# Fitting a nanobody to YjbR

The surface this nanobody covers on YjbR, a protein from Actinomycetes, is made mostly of helices, with a strand and loops at the margins. It is rich in glutamate and aspartate, and includes a small patch of alanine, histidine and leucine.

Target sequence: MPDRPDVPPALVERLRGLLRFPECHEEDAWTGVRWRVRKATVAHVFGGEDQLFRVTFRAEPQEVRAFEHLGHPYFRAGWGVDAVGVVLDGGTDWDEMAELLTDSYCIQAPRQLADAVDRPEPAG

Starting nanobody: QVQLQESGGGLVQAGGSLRLSCKASGITLRFAFTTWYRQAPGKERELVALITDVDKTFTVDSVKGRFTISRDNVQNTVYLEMNNLKPEDTAVYYCNAYERRRREEYWGQGTQVTVSS

Predicted starting complex, target first:
């Protein structure tokens, strides 16, 4: 019966830095840490029985299907909810993680708050 | 107005190669998940390959090692390089883009690929 590891404070701090959105609040969950806007969950970090950490967040159905095809480190999270997770390790793309968490916030937040989030336009 | 224009299809003999292009206007494929689908006569449309906005790619097992998807952000174009083509690859190939920031999906009109024995 392997226990789930506690999320290291340094990992929570890294995610906190990526989740500095209007009215986005950090709170302890039954396992790990989650971020919410109003009553909606934006992200949840927790340890698995495999001793790896993972972050779950919201995505649109088209994105969920793409991530399922890609496989590891992505996985579908939740029961019938459009949510995806990433298994974290030394190869984690933290620039991608920032974009994924921003997208999740913009899905979950009221339109006014989501519209206030700045996103740089790509070149050309 | 958003448009996806496929090109590069045609008739080719088995073992041959083709490169399909999906050129976008009105959206930037840099922010899109772009997927190639194909549909053979009498069959359901099936996913062939996809590329994410961070250049991660997937190809289905039946074409793995023969087809490669890529994106050129300067030309705003996604390619499907098809090598060692087989008669079972005969289909209309469709470009699909899911633009993540708009949360909108777009389809091209398709391009015919015909592989003869």
């Amino acid at each position: 019966m392997p226990d789930r590891p506690d999320v290291p404070p340094a990992l929570v701090e890294r995610l906190r830095g990526l989740l500095r959105f209007p009215e986005c609040h950090e709170e302890d969950a039954w396992t790990g840490v989650r971020w919410r806007v109003r009553k909606a969950t934006v992200a949840h970090v927790f340890g698995g029985e495999d001793q790896l950490f993972r972050v779950t967040f919201r995505a649109e159905p088209q994105e969920v299907r793409a991530f399922e095809h890609l496989g590891h480190p992505y996985f579908r999270a939740g029961w019938g909810v459009d949510a995806v997770g990433v298994v974290l390790d030394g190869g984690t793309d933290w620039d991608e993680m920032a974009e994924l968490l921003t997208d999740s916030y913009c899905i979950q937040a009221p339109r006014q708050l989501a519209d206030a989030v700045d996103r740089p336009e790509p070149a050309g | 107005q958003v448009q996806l224009q496929e090109s590069g299809g045609g008739l080719v003999q088995a073992g041959g190669s083709l490169r399909l292009s999906c050129k976008a206007s009105g959206i930037t494929l840099r922010f899109a998940f772009t997927t190639w689908y194909r549909q053979a006569p009498g069959k359901e449309r099936e996913l062939v390959a996809l590329i994410t906005d961070v250049d991660k790619t997937f190809t289905v097992d039946s074409v793995k090692g023969r087809f490669t998807i890529s994106r050129d952000n300067v030309q705003n174009t996604v390619y499907l390089e098809m090598n060692n083509l087989k008669p079972e690859d005969t289909a209309v190939y469709y470009c699909n883009a899911y633009e993540r920031r708009r949360r909108e999906e777009y389809w091209g009109q398709g391009t015919q690929v015909t592989v003869s024995s």

All structures and outcomes here come from prediction, so real binding may differ. Residues are numbered sequentially along each chain, without an antibody numbering scheme. Each step mutates the parent sequence, meaning the best design so far, and is compared with it.

## Step 1: Lys56Leu

Q: What does Lys56Leu, in the binder's CDR2, do?

A: Predicted affinity is much lower, and the parent stays. Lys56 lies against the target's Leu70 and Tyr74, hydrogen-bonds to Tyr74 and forms a salt bridge with Glu96. With leucine, the model finds no dependable placement for the binder. Leucine offers hydrophobic surface but can make neither polar link, which plausibly explains the loss.

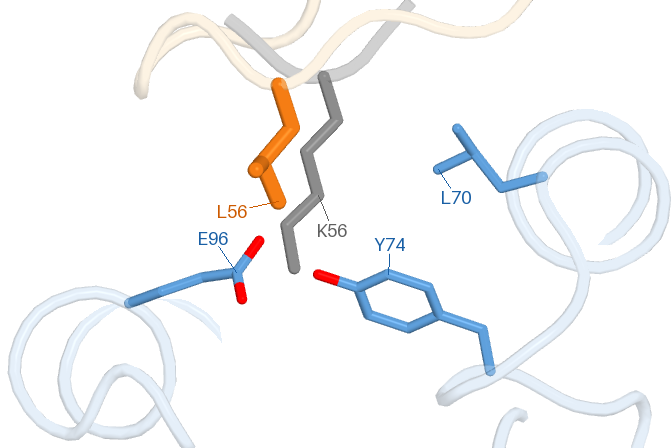
Lys56Leu beside Leu70, Tyr74 and Glu96, with the old side chain in gray, the new one in orange and target residues in blue. Here and below, any dashes link polar atoms that lie close in one sampled model; the discussion ignores those that don't recur across predictions.

## Step 2: Glu105Gln

Q: How does the binder respond to Glu105Gln in CDR3?

A: The result is a large predicted loss, so glutamate is kept. Glu105 only grazes the target's Gln62, yet the variant's docking becomes uncertain. Removing a negative charge near an acidic target might seem harmless, and the contacts do not explain why it is costly.

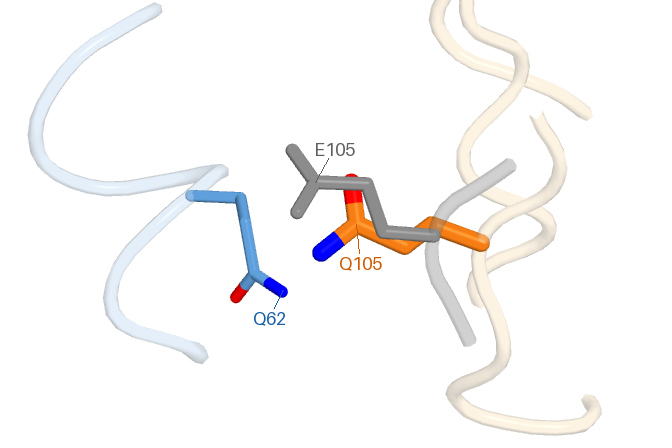
Glu105Gln, shown with the target's Gln62.

## Step 3: Phe31Leu

Q: What comes of Phe31Leu in CDR1?

A: By the score the two designs are about level, and the parent is retained. Either side chain rests against the target's Pro122, which the binder's Arg101 now touches too. This contact apparently does not need an aromatic ring.

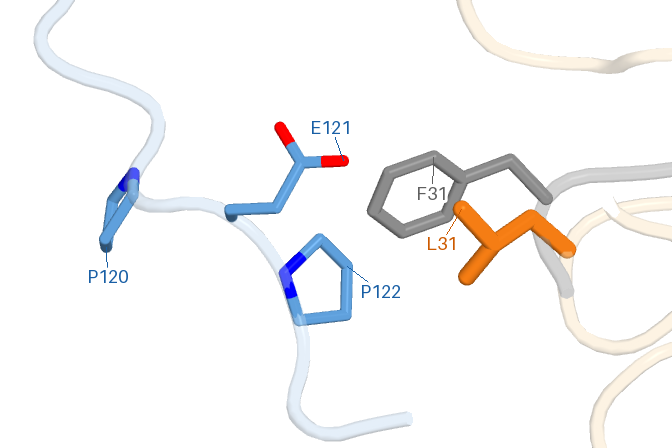
Phe31Leu next to the target's Pro120, Glu121 and Pro122.

## Step 4: Arg101Ala

Q: What follows when Arg101Ala shortens a CDR3 side chain?

A: By the model, the variant is far less likely to bind and is dropped. Arg101 forms a salt bridge with the target's Glu99, hydrogen-bonds to the Pro120 backbone and lies against Arg119 despite their like charges. Alanine can supply none of this, and no reliable complex emerges. The arginine seems to help anchor this parent.

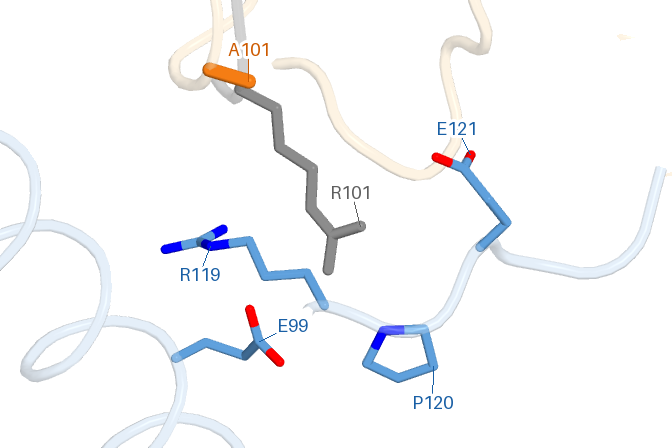
Arg101Ala overlaid on the parent's pose, near the target's Glu99, Arg119, Pro120 and Glu121.

## Step 5: Val54Ile and Thr57Ile

Q: How do Val54Ile and Thr57Ile fare together in CDR2?

A: The modelled interaction gets much weaker, and the pair is set aside. In the parent, Val54 touches the target's Glu96 and Thr57 just brushes Leu70. Both mutations add hydrophobic bulk, and the binder's position is left in doubt. This step cannot tell which is responsible.

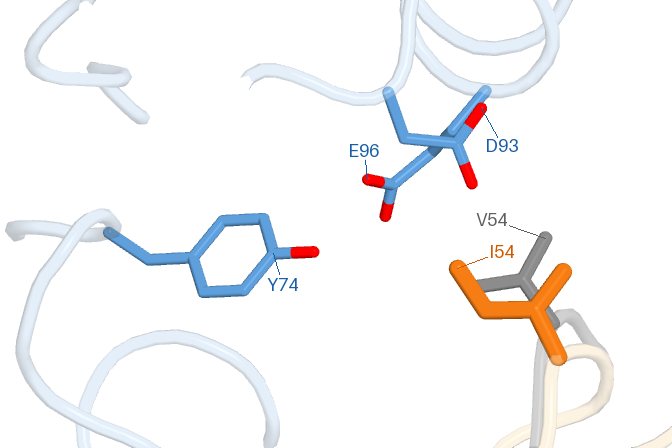
Val54Ile among the target's Tyr74, Asp93 and Glu96.

## Step 6: Tyr98Pro and Arg101Tyr

Q: What happens to CDR3 with Tyr98Pro and Arg101Tyr?

A: The variant is inferior by the score, so the parent stands. Tyr98 meets the target's Glu60, Gln62 and Glu63, whereas proline reaches only Gln62. The binder shifts, and Tyr101 trades the arginine's partners for contact with Asp103, Cys106 and Ile107, a hydrogen bond to Asp103 and a backbone hydrogen bond to Glu60.

Meanwhile the binder's Arg103 loses its salt bridge to Glu60, and Leu50 leaves His69. Like charges also approach: binder Asp53 nears target Glu99 and Asp103, and binder Arg102 nears target Arg111. These costs may outweigh the new contacts, though neither mutation can be blamed alone.

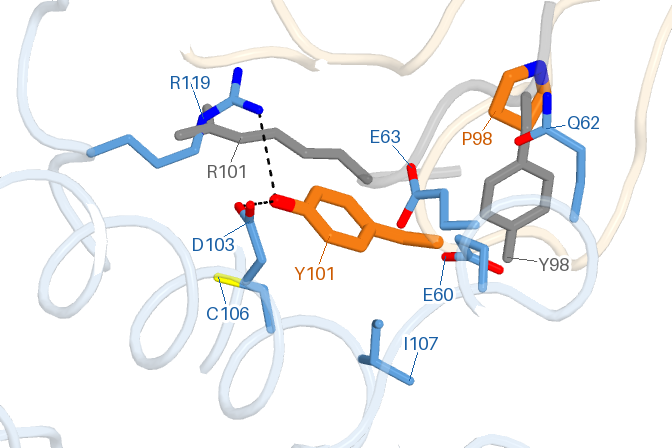
Tyr98Pro and Arg101Tyr, with the parent overlaid on the variant's pose, near target residues including Glu60, Gln62, Asp103 and Ile107.

## Step 7: Arg30Tyr and Tyr98Met

Q: Where does pairing Arg30Tyr in CDR1 with Tyr98Met in CDR3 lead?

A: It leads to much lower predicted affinity, and neither is kept. Arg30 has no lasting contact with the target, while Tyr98 lies across Glu60, Gln62 and Glu63. The variant cannot be placed with confidence. Losing the broad ring could matter, but so could losing a positive charge.

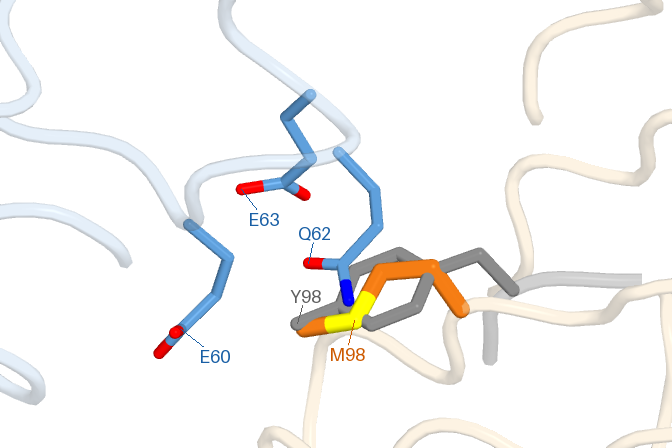
Tyr98Met facing the target's Glu60, Gln62 and Glu63.

## Step 8: Arg101Phe

Q: What is the effect of Arg101Phe in CDR3?

A: The modelled interaction weakens sharply, so arginine remains. Phenylalanine is large, but its ring can neither pair with the target's Glu99 nor donate a hydrogen bond to Pro120, and the model settles on no trustworthy arrangement. Bulk alone appears insufficient.

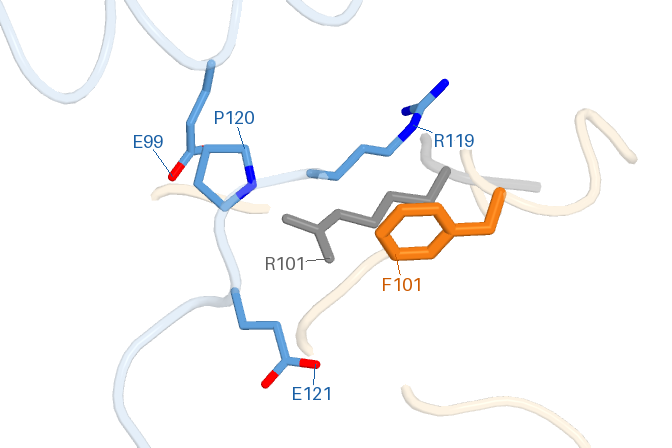
Arg101Phe with the target's Glu99, Arg119, Pro120 and Glu121.

## Step 9: Arg101Lys

Q: And Arg101Lys, which keeps the positive charge?

A: This is a large predicted loss, leaving the parent in place. The binding geometry is again unresolved. Arginine's longer reach and flat, multi-donor guanidinium group may be what let it engage the target's Glu99 and Pro120 together, something charge alone would not ensure.

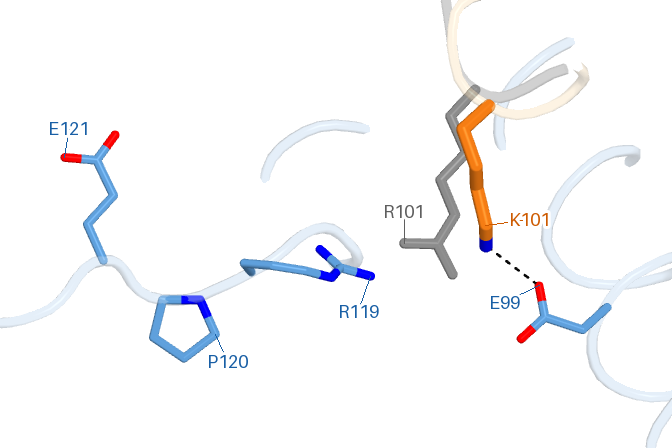
Lysine in place of Arg101, near the target's Glu99 and Arg119 to Glu121.

## Step 10: Leu50Tyr and Arg100Tyr

Q: What do Leu50Tyr in CDR2 and Arg100Tyr in CDR3 do together?

A: They make the design far inferior by the score and are discarded. Leu50 nestles against the target's Ala66, His69 and Leu70, and Arg100 forms salt bridges with Glu63 and Asp103. No credible docking survives. One tyrosine may fit the leucine's space poorly and the other removes a charge, but their effects cannot be separated.

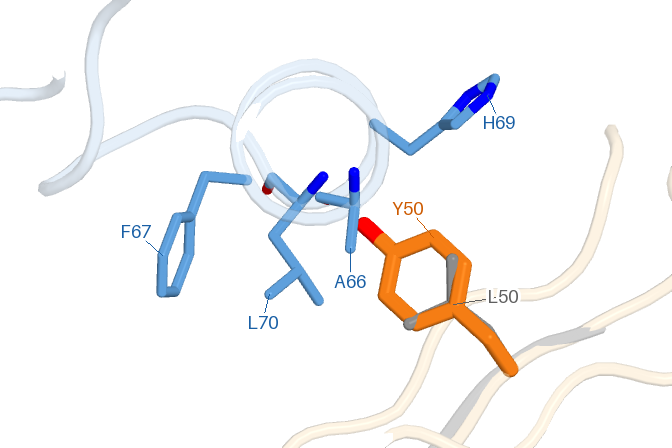
Leu50Tyr overlaid on the parent's pose, by the target's Ala66, Phe67, His69 and Leu70.

## Step 11: Arg100Ile

Q: How does the CDR3 mutation Arg100Ile fare?

A: Binding is much less likely by the model, and the parent carries on. Isoleucine touches the target's Asp103 but forms neither of the arginine's salt bridges, and the binder moves. Its Leu50 leaves Ala66 and His69, its Phe33 leaves Phe67, and its Asp53 approaches the like-charged Glu63. New contacts, from binder Arg30 to Glu99 and Phe31 to Arg119, evidently do not compensate. Arg100 probably holds the binder in register between acidic groups.

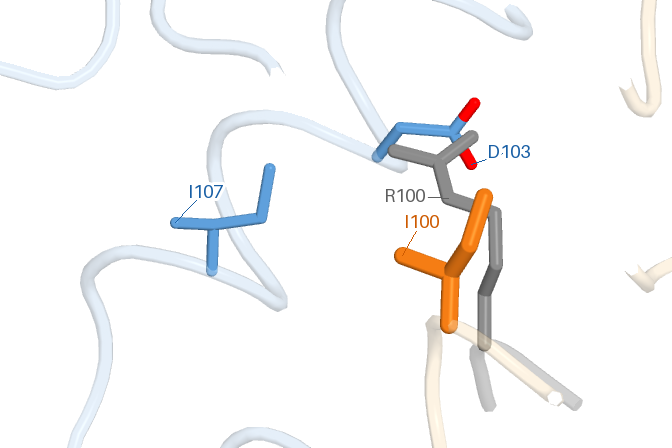
Arg100Ile, with the parent overlaid on the variant's pose, beside the target's Asp103 and Ile107.

## Step 12: Thr57Phe and Arg101Glu

Q: What results from Thr57Phe in CDR2 with Arg101Glu in CDR3?

A: Predicted affinity falls steeply, and both are left behind. Phenylalanine replaces a threonine that scarcely meets the target's Leu70, and glutamate puts a negative charge where arginine paired with Glu99. The complex has no well-defined pose. Repulsion is a reasonable suspect, although the ring may contribute.

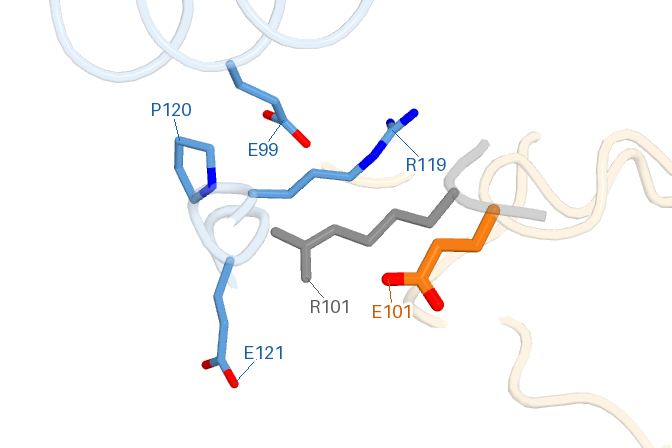
Arg101Glu alongside the target's Glu99, Arg119, Pro120 and Glu121.

## Step 13: Val54Arg

Q: What does Val54Arg do in CDR2?

A: It brings a predicted gain and becomes part of the parent sequence. Valine only touches the target's Glu96. Arginine keeps that contact and adds salt bridges to Asp93 and Glu99, so a long, positive side chain seems well matched to this acidic cluster.

Elsewhere, the binder's Tyr37 gains a hydrogen bond to the target's Arg65, and its Leu47 meets His69, while its Asp53 comes near the like-charged Glu99. Arg101 gives up both Glu99 and its close approach to Arg119. In effect, Glu99 changes partners.

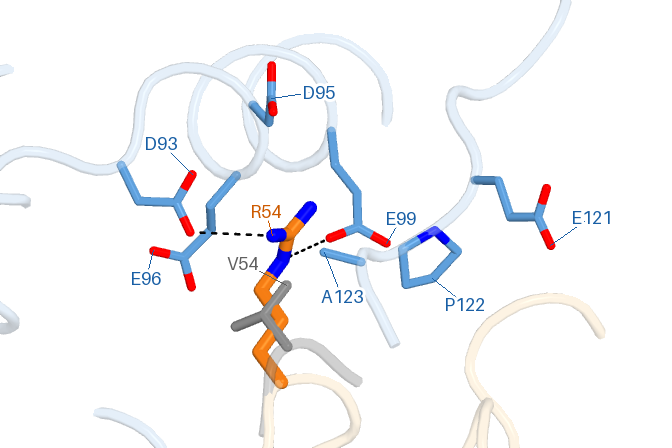
Val54Arg with target residues including Asp93, Asp95, Glu96 and Glu99.

## Step 14: Leu50Val

Q: With Arg54 in place, what does Leu50Val do in CDR2?

A: The modelled interaction becomes far weaker, so leucine stays. Valine is also hydrophobic, but shorter and branched nearer the backbone, and the binder's placement turns unreliable. Given the tyrosine variant too, the target's patch around Ala66 and Leu70 may require a close match in shape.

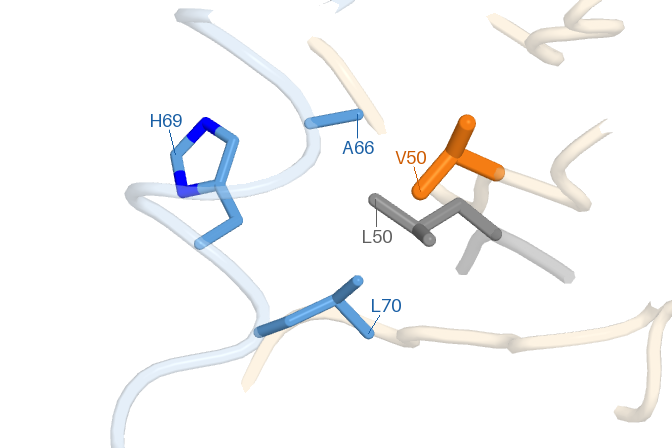
Leu50Val opposite the target's Ala66, His69 and Leu70.

## Step 15: Phe58Leu

Q: What about Phe58Leu, also in CDR2?

A: By the score it is greatly inferior, and the parent is unchanged. Phe58 rests against the target's His69, while the leucine variant yields no convincing complex. A flat aromatic ring probably suits the histidine better than a branched aliphatic group does.

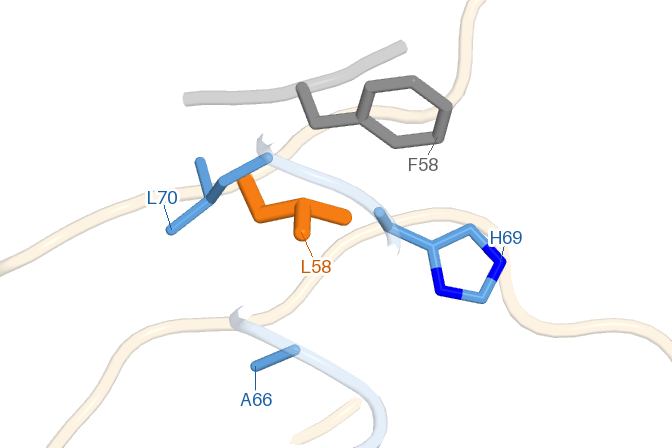
Phe58Leu near the target's Ala66, His69 and Leu70.

## Step 16: Thr57Ile

Q: How does Thr57Ile behave on its own in this parent's CDR2?

A: Predicted affinity is higher, and the mutation is carried forward. Both side chains only skim the target's Leu70, so the contacts do not explain the gain. The same mutation belongs to the losing pair in step 5, which casts suspicion on Val54Ile, although the parent has since changed.

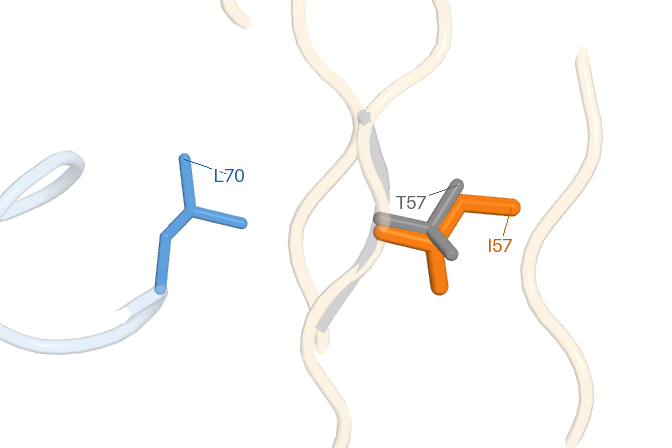
Thr57Ile, shown with the target's Leu70.

## Step 17: Leu29Arg and Phe58Tyr

Q: What comes of Leu29Arg in CDR1 with Phe58Tyr in CDR2?

A: By the model, this variant is more likely to bind, and both mutations are kept. Position 29 makes no persistent target contact before or after, and Tyr58 preserves the ring against the target's His69. The binder's Phe33 exchanges Phe67 for Gln62, its Thr52 meets Leu70, and its Arg100 meets Glu99. Its Lys56 loses Leu70 and the hydrogen bond to Tyr74. Added positive charge or these small adjustments could help, but neither mutation can claim the credit alone.

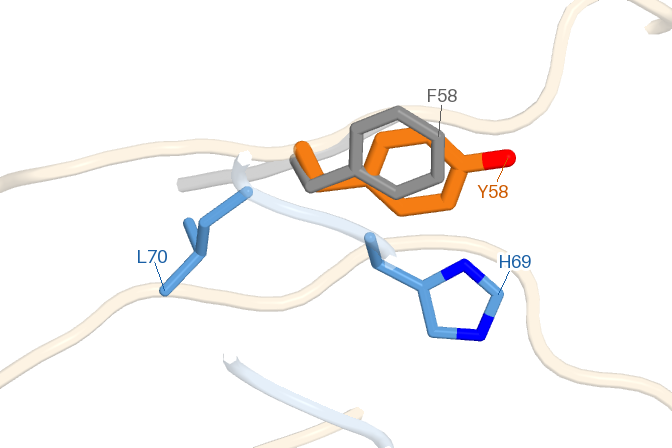
Phe58Tyr beside the target's His69 and Leu70.

## The resulting design

The best design carries Leu29Arg, Val54Arg, Thr57Ile and Phe58Tyr. It is far superior to the start by the score, and its interface is predicted with confidence.

Final sequence: QVQLQESGGGLVQAGGSLRLSCKASGITRRFAFTTWYRQAPGKERELVALITDRDKIYTVDSVKGRFTISRDNVQNTVYLEMNNLKPEDTAVYYCNAYERRRREEYWGQGTQVTVSS

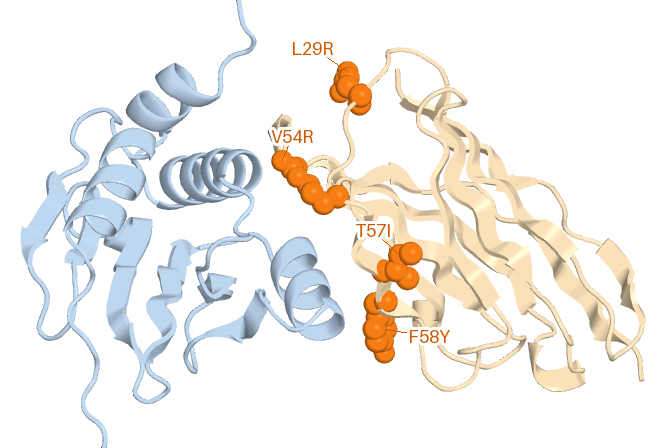
The whole final complex, with the target pale blue, the binder pale orange and side chains that differ from the start as orange spheres.

## What this target wants

The predictions favor long, positive side chains facing the target's acidic groups. In the final model, the binder's Arg54 pairs with Asp93 and Glu99, its Arg100 with Glu63 and Glu99, and its Arg103 with Glu60 and Asp103.

They also favor closely fitted contacts nearby: leucine at binder position 50 against Ala66 and Leu70, an aromatic ring at 58 against His69, and lysine at 56 beside Tyr74. The binder's Phe33 and Tyr98 cover the helix around Gln62, though neither is tested alone. Isoleucine is preferred to threonine at 57, and position 31 accepts phenylalanine or leucine.

The models argue against hydrophobic replacements for the binder's Lys56 or Arg100, shortening Leu50, removing the ring at 58 and neutralizing Glu105. Every variant replacing Arg101 is a predicted loss, though all precede Arg54, and Arg101 is not among the final contacts. Placing acidic side chains close to this already acidic surface also looks risky, even though the final design tolerates its Asp53 near the target's Glu99.